# Side-chain preferences of a nanobody designed against pyrimidine/purine nucleoside phosphorylase

The target, pyrimidine/purine nucleoside phosphorylase from Sorangium cellulosum: MLKHNSYFNGNVQSVGFERHGRRQTVGVIDTGEFHFSTDAPERMTVVAGELAIRVDGSTEWRAYPAGTSFEVAGKSGFDVRATQPAGYLCEFL

The starting binder, a nanobody: QLQLVESGGGLVQAGGSMRLSCAASRNVYYFLMGWHRQAPGKQRELVAKILLGEINYADSVKGRFTISRDNTKNTVYLQMNSLKVEDTAVYYCAAEVPLSQQEYWGQGTQVTVSS

Co-folded model of the target and the binder:
Amino acid sequence: MLKHNSYFNGNVQSVGFERHGRRQTVGVIDTGEFHFSTDAPERMTVVAGELAIRVDGSTEWRAYPAGTSFEVAGKSGFDVRATQPAGYLCEFL
Amino acid sequence: QLQLVESGGGLVQAGGSMRLSCAASRNVYYFLMGWHRQAPGKQRELVAKILLGEINYADSVKGRFTISRDNTKNTVYLQMNSLKVEDTAVYYCAAEVPLSQQEYWGQGTQVTVSS
């Protein structure tokens, strides 16, 4: 069953589902800057557009264009900056 | 793993008040926290949810229930006022990690409103 969530006054839209027993979400992050925490380790893949990411503990932003991925440790977090709407895939590790 | 423990349920007369608490085993400041309830023979329904400063309520409880949090205690509250018999249910605390939508659920606490 698909599970839809909206965050930050609609600026982040997320649809969750399972494939082969693993939870995944696909969504869109609209223009803005947002912070997300993790509990389990996660991999984010940018599927459309570009996101700038700063992981907790770092002072540097790194750009991730479509087709690229980054991983975030569990019990951590990351900041996201989008200058235009961008699409993502989120997976548990 | 994140654990959630509800407390504060019990028996209350219609028109009365009750406060539920949900203690989390770690920091949940950036998690979507919520209260759900399930009455006998009914599907579980969202009651209230909070993510940072964004709060939403089910229409049936708006104006009567207030969700709040104390981040120094990793605790989320549900203040229930003007209780009605229809509010009788098991109330569950839930946490959801935004983006991944990983969910955690408490075991529930019974709220019974008598007329």

The site lies mainly on the target's strands. It combines hydrophobic residues, including Phe36, Met44, Phe78 and Phe92, with polar and charged ones such as Lys3, Asn5, Ser14, Thr25 and Glu42, while target loops contribute Phe8, Asn9, Asp39, Ala40 and Lys75. Numbering is sequential along each chain and follows no antibody scheme.

Every outcome is a prediction drawn from a modelled interface, and no structure or binding is measured. Each mutant carries substitutions in the binder and is compared with its parent, the best design up to that point.

## Glutamine in place of Glu96

With glutamine in place of Glu96, in CDR3, the mutant underperforms the starting design in silico. The glutamate forms a salt bridge with target Lys3 and hydrogen bonds with target Asn5 and Tyr7; the neutral amide keeps only the bond to Tyr7. Lost charge pairing is a likely cause, although binder Leu99 also loses contacts.

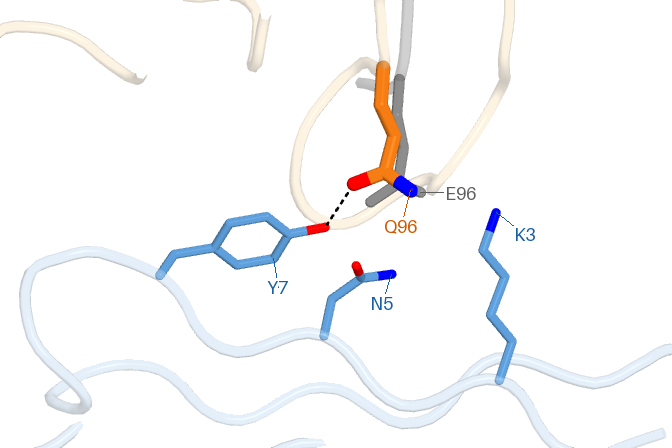
Glutamine (orange) in place of Glu96 (gray), with target Lys3, Asn5 and Tyr7 in blue. Only one of the repeated predictions is pictured each time, with dashes for its possible hydrogen bonds; the text goes by what most predictions agree on, which may be fewer bonds.

## Glutamine in place of Tyr30

Glutamine in place of Tyr30, in CDR1, underperforms the parent by a wide margin in silico. The tyrosine rests against target His35 and Ser37, whereas the mutant cannot be placed reliably on the target. A flexible amide may be a poor replacement for a broad aromatic surface.

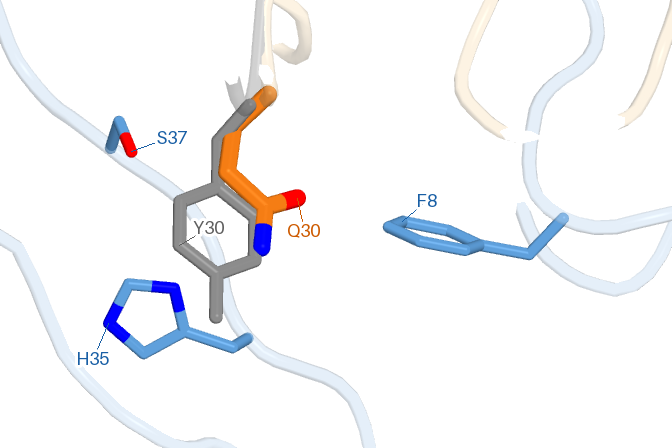
Glutamine in place of Tyr30, with target Phe8, His35 and Ser37.

## Leucine in place of Tyr30

The mutant with leucine in place of Tyr30 also greatly underperforms in silico. No dependable complex emerges to show what becomes of the packing against target His35 and Ser37. Hydrophobicity alone appears insufficient here, and the ring's shape or reach may matter.

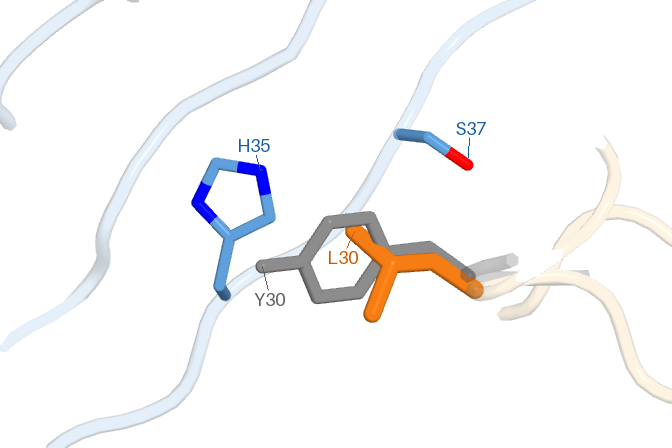
Leucine in place of Tyr30, with target His35 and Ser37.

## Threonine in place of Val97 and leucine in place of Gln102

Together, threonine in place of Val97 and leucine in place of Gln102 slightly outperform the parent in silico, and both CDR3 substitutions are carried forward. Residue 97 only grazes the target in either form. Leu102 keeps the glutamine's contact with target Phe92 and extends it to target Asp39 and Ala40.

This broader packing may explain the small gain, but neither substitution is tested alone. Contacts also shift elsewhere: binder Leu99 trades target Phe78 for Cys90, and binder Phe31 leaves target Ser37.

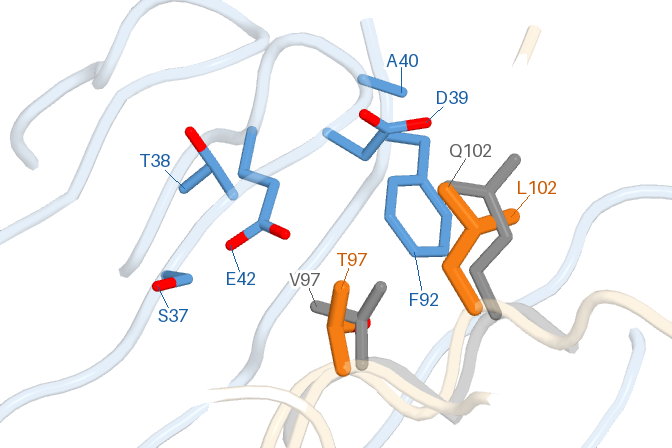
Threonine in place of Val97 and leucine in place of Gln102, with target Ser37, Asp39, Ala40 and Phe92.

## Aspartate in place of Gly53 and valine in place of Pro98

A mutant with aspartate in place of Gly53 and valine in place of Pro98 outperforms in silico and becomes the parent. Residue 53, in CDR2, has no persistent target contact before or after, and valine lies against target Tyr7 and Phe36 as proline does.

Binder Phe31 regains target Ser37, and binder Leu99 returns from target Cys90 to Phe78. Removing the proline ring frees a backbone NH and may let CDR3 settle better, though the two substitutions' effects cannot be separated.

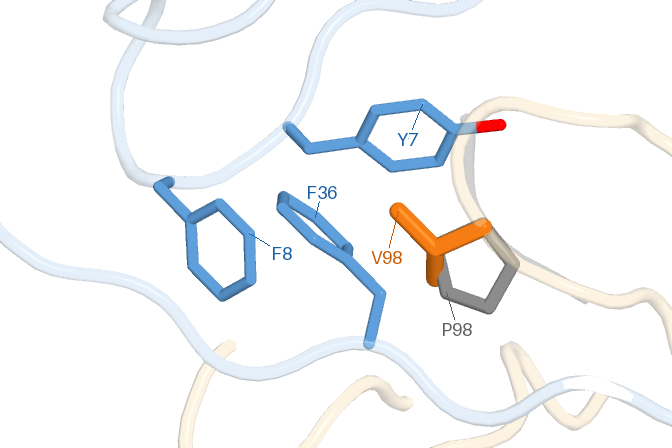
Valine in place of Pro98, with target Tyr7, Phe8 and Phe36.

## Serine in place of Gln101

In silico, serine in place of Gln101 underperforms severely. This CDR3 glutamine hydrogen-bonds to the target backbone at Lys3 and Ser14 and to the side chains of target Ser14 and Arg23, while leaning against target Lys3 and Thr25. Serine bonds to target Asn5 and Tyr7 instead and is probably too short to sustain the original network. Binder Leu99 also loses its backbone bond to target Ser14.

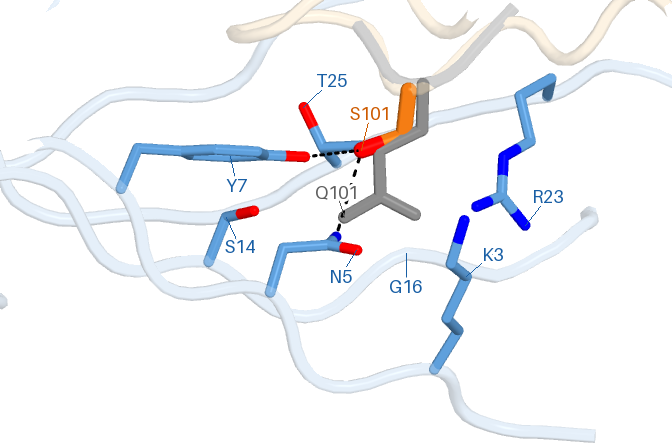
Serine in place of Gln101, with target Lys3, Asn5, Tyr7, Ser14, Arg23 and Thr25.

## Arginine in place of Thr97

Arginine in place of Thr97 greatly underperforms the parent in silico. Threonine lightly brushes target Tyr7, Ser37, Asp39 and Glu42. The nearby acids might seem to suit arginine, yet no credible binding geometry results, perhaps because the position lacks room for a long side chain.

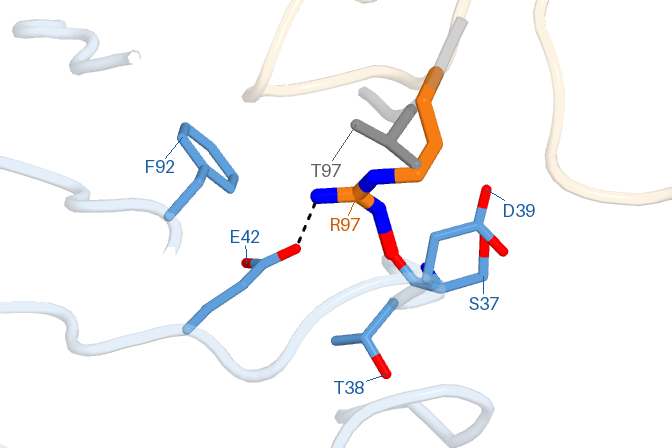
Arginine in place of Thr97, with target Ser37, Thr38, Asp39 and Glu42.

## Threonine in place of Ser100

With threonine in place of Ser100, in CDR3, the design underperforms in silico. Threonine retains serine's hydrogen bond to target Glu42 and contact with target Phe92, adding packing against target Glu42, Cys90 and Glu91. However, binder Leu99 and Gln101 each lose hydrogen bonding to target Ser14, which suggests that the extra methyl group gains local contact by displacing its neighbours.

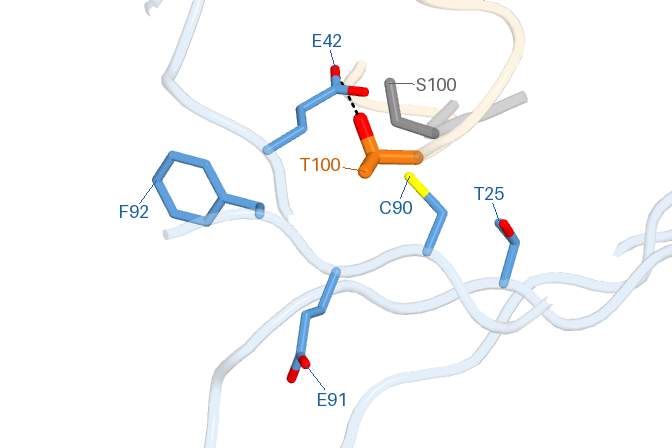
Threonine in place of Ser100, with target Glu42, Cys90, Glu91 and Phe92.

## Isoleucine in place of Leu99 and glycine in place of Gln101

Isoleucine in place of Leu99, combined with glycine in place of Gln101, underperforms heavily in silico. The leucine sits among target Ile29, Phe36, Met44, Phe78 and Tyr88, with its backbone bonded to target Ser14 and Thr25. Isoleucine keeps most of the packing but loses Ile29 and those bonds. Glycine offers only a backbone bond to target Lys3 where glutamine supplies a network. Either loss could contribute.

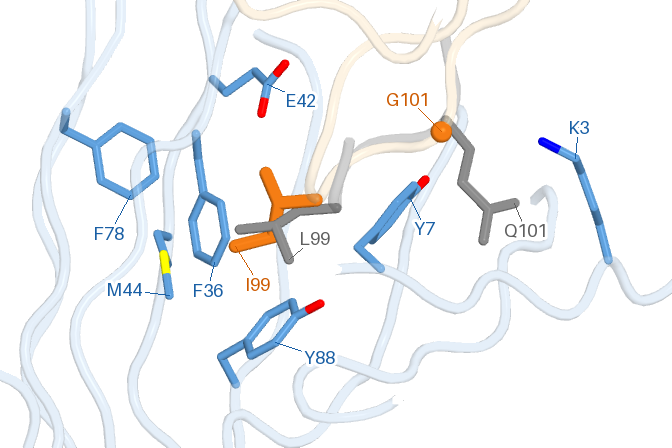
Isoleucine in place of Leu99 and glycine in place of Gln101, with target Lys3, Phe36, Met44, Phe78 and Tyr88.

## Isoleucine in place of Glu54 and phenylalanine in place of Leu99

The mutant carrying isoleucine in place of Glu54 and phenylalanine in place of Leu99 underperforms by a large margin in silico, and its placement is uncertain. In the parent, Glu54 of CDR2 hydrogen-bonds to the target backbone at Phe8 and Asn9, which an isoleucine side chain cannot do. Phenylalanine may also overfill the hydrophobic pocket that holds leucine.

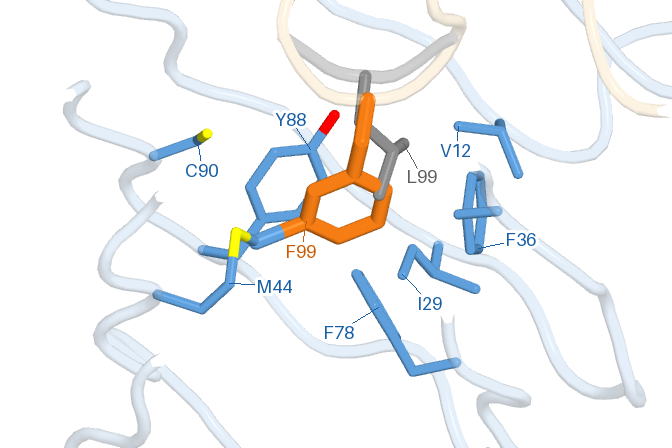
Phenylalanine in place of Leu99, with target Ile29, Phe36, Met44, Phe78 and Tyr88.

## Glutamine in place of Glu54 and phenylalanine in place of Leu99

Pairing glutamine in place of Glu54 with phenylalanine in place of Leu99 likewise underperforms greatly in silico, without a trustworthy complex. Glutamine could in principle preserve hydrogen bonding to the target loop at Phe8 and Asn9. Suspicion therefore falls on the shared phenylalanine, although no mutant isolates it and both remove the charge at position 54.

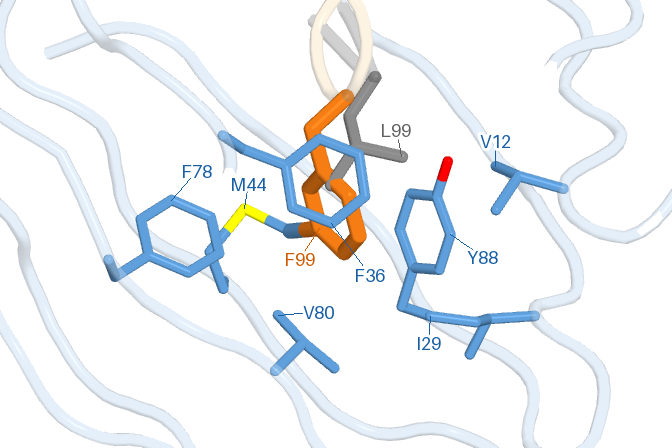
Phenylalanine in place of Leu99, with target Val12, Phe36, Met44, Phe78 and Val80.

## Threonine in place of Tyr30

Threonine in place of Tyr30 sharply underperforms the parent in silico. Packing against target His35 gives way to a hydrogen bond with target Ser37, while binder Arg26, Phe31 and Leu99 lose contact with target Lys75, Ser37 and Phe78, respectively. As with glutamine and leucine here, the missing aromatic ring is a plausible cause.

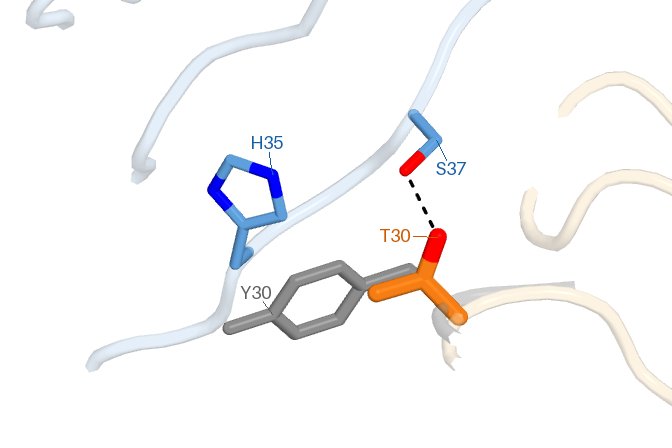
Threonine in place of Tyr30, with target His35 and Ser37.

## Lysine in place of Thr97 and histidine in place of Gln101

With lysine in place of Thr97 and histidine in place of Gln101, the mutant underperforms severely in silico. Its modelled arrangement is too uncertain to assign contacts. Lysine may crowd a position where threonine scarcely meets the target, and a rigid imidazole may miss glutamine's bonds to target Lys3, Ser14 and Arg23.

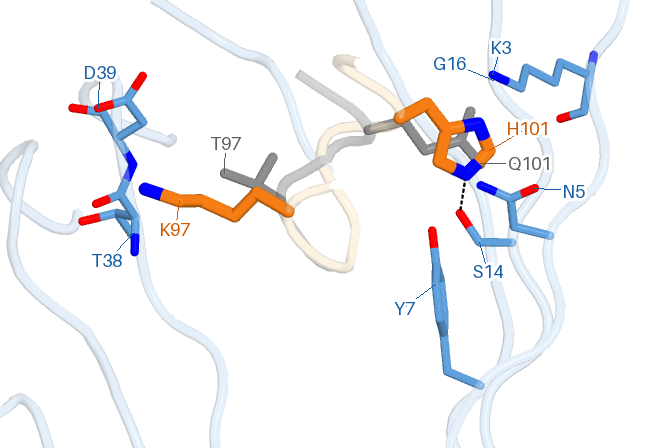
Lysine in place of Thr97 and histidine in place of Gln101, with target Lys3, Ser14, Thr38 and Asp39.

## Threonine in place of Leu32 and tyrosine in place of Ser100

Threonine in place of Leu32 and tyrosine in place of Ser100 jointly underperform by far in silico, leaving the binder's orientation unresolved. Binder Leu32, in CDR1, only skims target Asn5 and Tyr7, while binder Ser100 fits against target Glu42 and Phe92. Tyrosine may be too bulky there, consistent with the result for threonine at 100, but the CDR1 substitution could also matter.

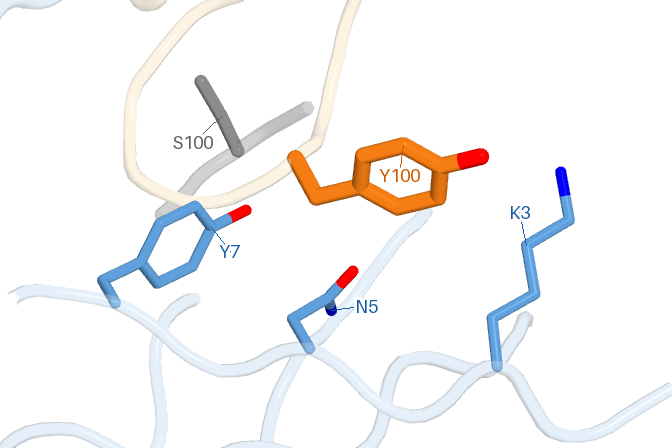
Tyrosine in place of Ser100, with the old binder laid onto the new pose and target Lys3, Asn5 and Tyr7 drawn.

## Threonine in place of Tyr30 and phenylalanine in place of Glu54

In silico, threonine in place of Tyr30 with phenylalanine in place of Glu54 greatly underperforms, yielding no reliable complex. The pair removes both the ring that meets target His35 and the carboxylate that bonds to the backbone of target Phe8 and Asn9. Because Thr30 is already very costly alone, little can be inferred about phenylalanine.

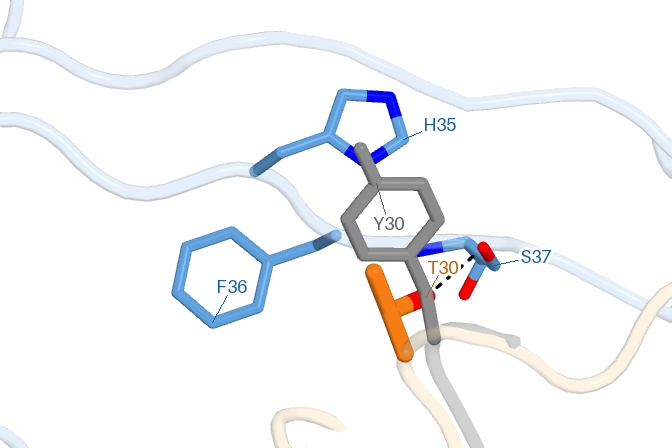
Threonine in place of Tyr30, with target His35, Phe36 and Ser37.

## Leucine in place of Glu103

Leucine in place of Glu103, in CDR3, outperforms the parent in silico and is carried forward. The glutamate forms a salt bridge with target Lys3, which leucine hardly reaches, so the contacts do not explain the gain. Target Lys3 still has a charged partner in binder Glu96.

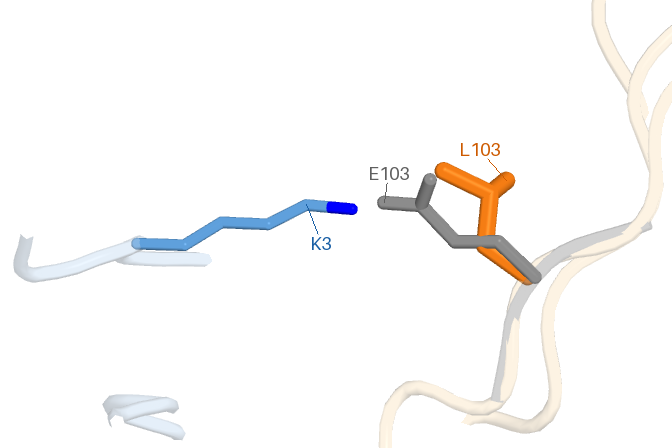
Leucine in place of Glu103, with target Lys3.

## Glutamine in place of Arg26 and serine in place of Gln101

Against this new parent, glutamine in place of Arg26 with serine in place of Gln101 underperforms heavily in silico. In CDR1, arginine's salt bridge to target Asp39 disappears, and glutamine hydrogen-bonds to target Lys75. Ser101 bonds to target Asn5 and Arg23 but gives up target Lys3, Ser14 and Thr25. Given its earlier effect alone, the serine could account for much of the decline.

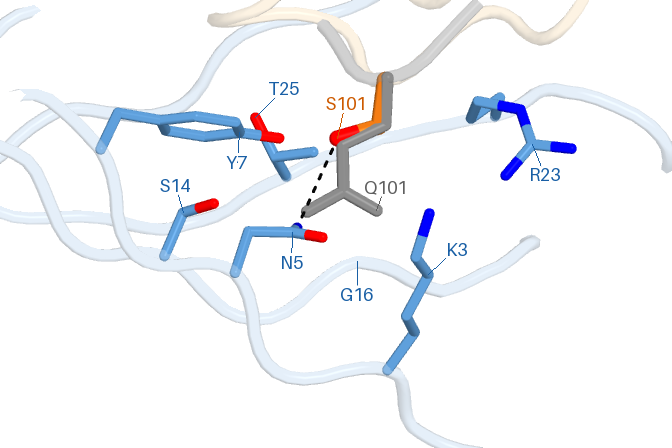
Serine in place of Gln101, with target Lys3, Asn5, Ser14, Arg23 and Thr25.

## Proline in place of Val98 and glycine in place of Gln101

A mutant with proline in place of Val98 and glycine in place of Gln101 underperforms by a wide margin in silico and cannot be positioned with confidence. In this parent, Val98 makes a backbone hydrogen bond to target Tyr7 besides touching target Tyr7 and Phe36. Proline may forfeit that bond, while glycine removes the side chain that engages target Lys3 and Ser14.

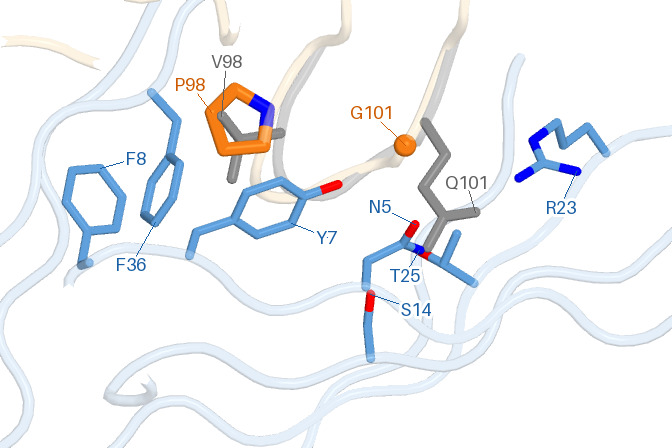
Proline in place of Val98 and glycine in place of Gln101, with target Tyr7, Ser14, Thr25 and Phe36.

## Histidine in place of Thr97 and asparagine in place of Tyr104

Histidine in place of Thr97, together with asparagine in place of Tyr104, underperforms severely in silico, and no convincing binding mode appears. Binder Tyr104 lies against target Asp39 and hydrogen-bonds to it, which the shorter asparagine may not manage. Histidine again adds bulk at 97, but the loss cannot be assigned to either substitution.

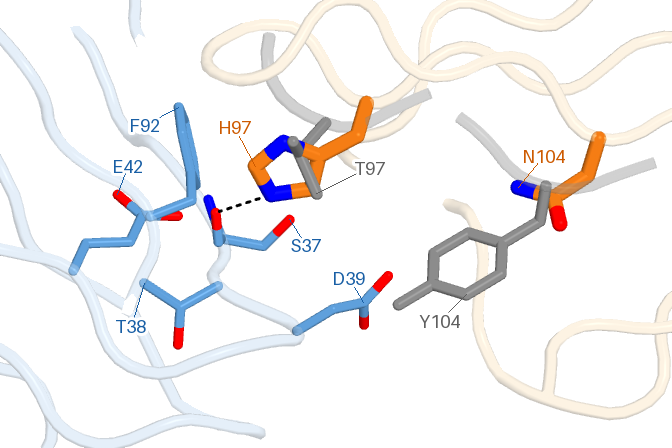
Histidine in place of Thr97 and asparagine in place of Tyr104, with target Ser37, Asp39, Glu42 and Phe92.

## The resulting design and the target's preferences

The best design of the series: QLQLVESGGGLVQAGGSMRLSCAASRNVYYFLMGWHRQAPGKQRELVAKILLDEINYADSVKGRFTISRDNTKNTVYLQMNSLKVEDTAVYYCAAETVLSQLLYWGQGTQVTVSS

It differs from the start by Asp53, Thr97, Val98, Leu102 and Leu103 and far outperforms it in silico, with a moderately confident predicted interface.

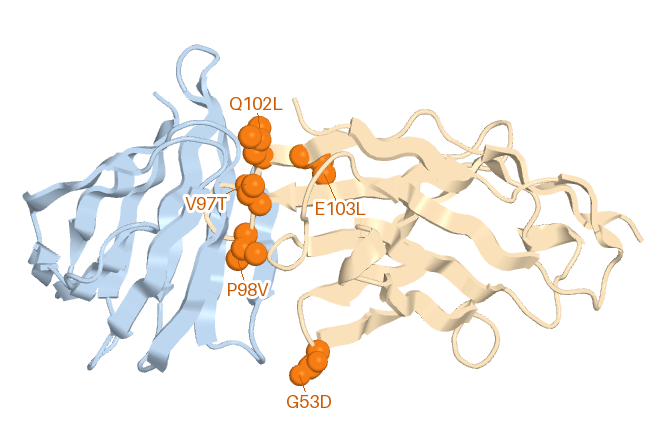
The final complex, with the target pale blue, the binder pale orange and side chains that differ from the start as orange spheres.

The predictions favor an interface centred on CDR3. Binder Leu99 occupies the target's hydrophobic pocket around Phe36, Met44 and Tyr88, Gln101 provides an amide long enough to reach target Lys3 and Ser14, and Glu96 pairs its charge with target Lys3. Around these, the favored binder has a compact residue at 97, serine at 100 and leucine at 103. Valine at 98 and leucine at 102 are supported only as members of pairs.

Outside CDR3, the predictions favor tyrosine at 30, against target His35. The best design also keeps Glu54 at the target's Phe8–Asn9 loop, and Arg26 joins Tyr104 of CDR3 at target Asp39, although these binder residues are never varied alone.

The predictions disfavor removing the ring at 30, neutralizing 96, shortening 101, enlarging 97 or 100 and, less certainly, placing an aromatic residue at 99. An additional contact or salt bridge does not by itself improve predicted binding, and preserving CDR3's hydrogen bonds to the target strands appears to matter more.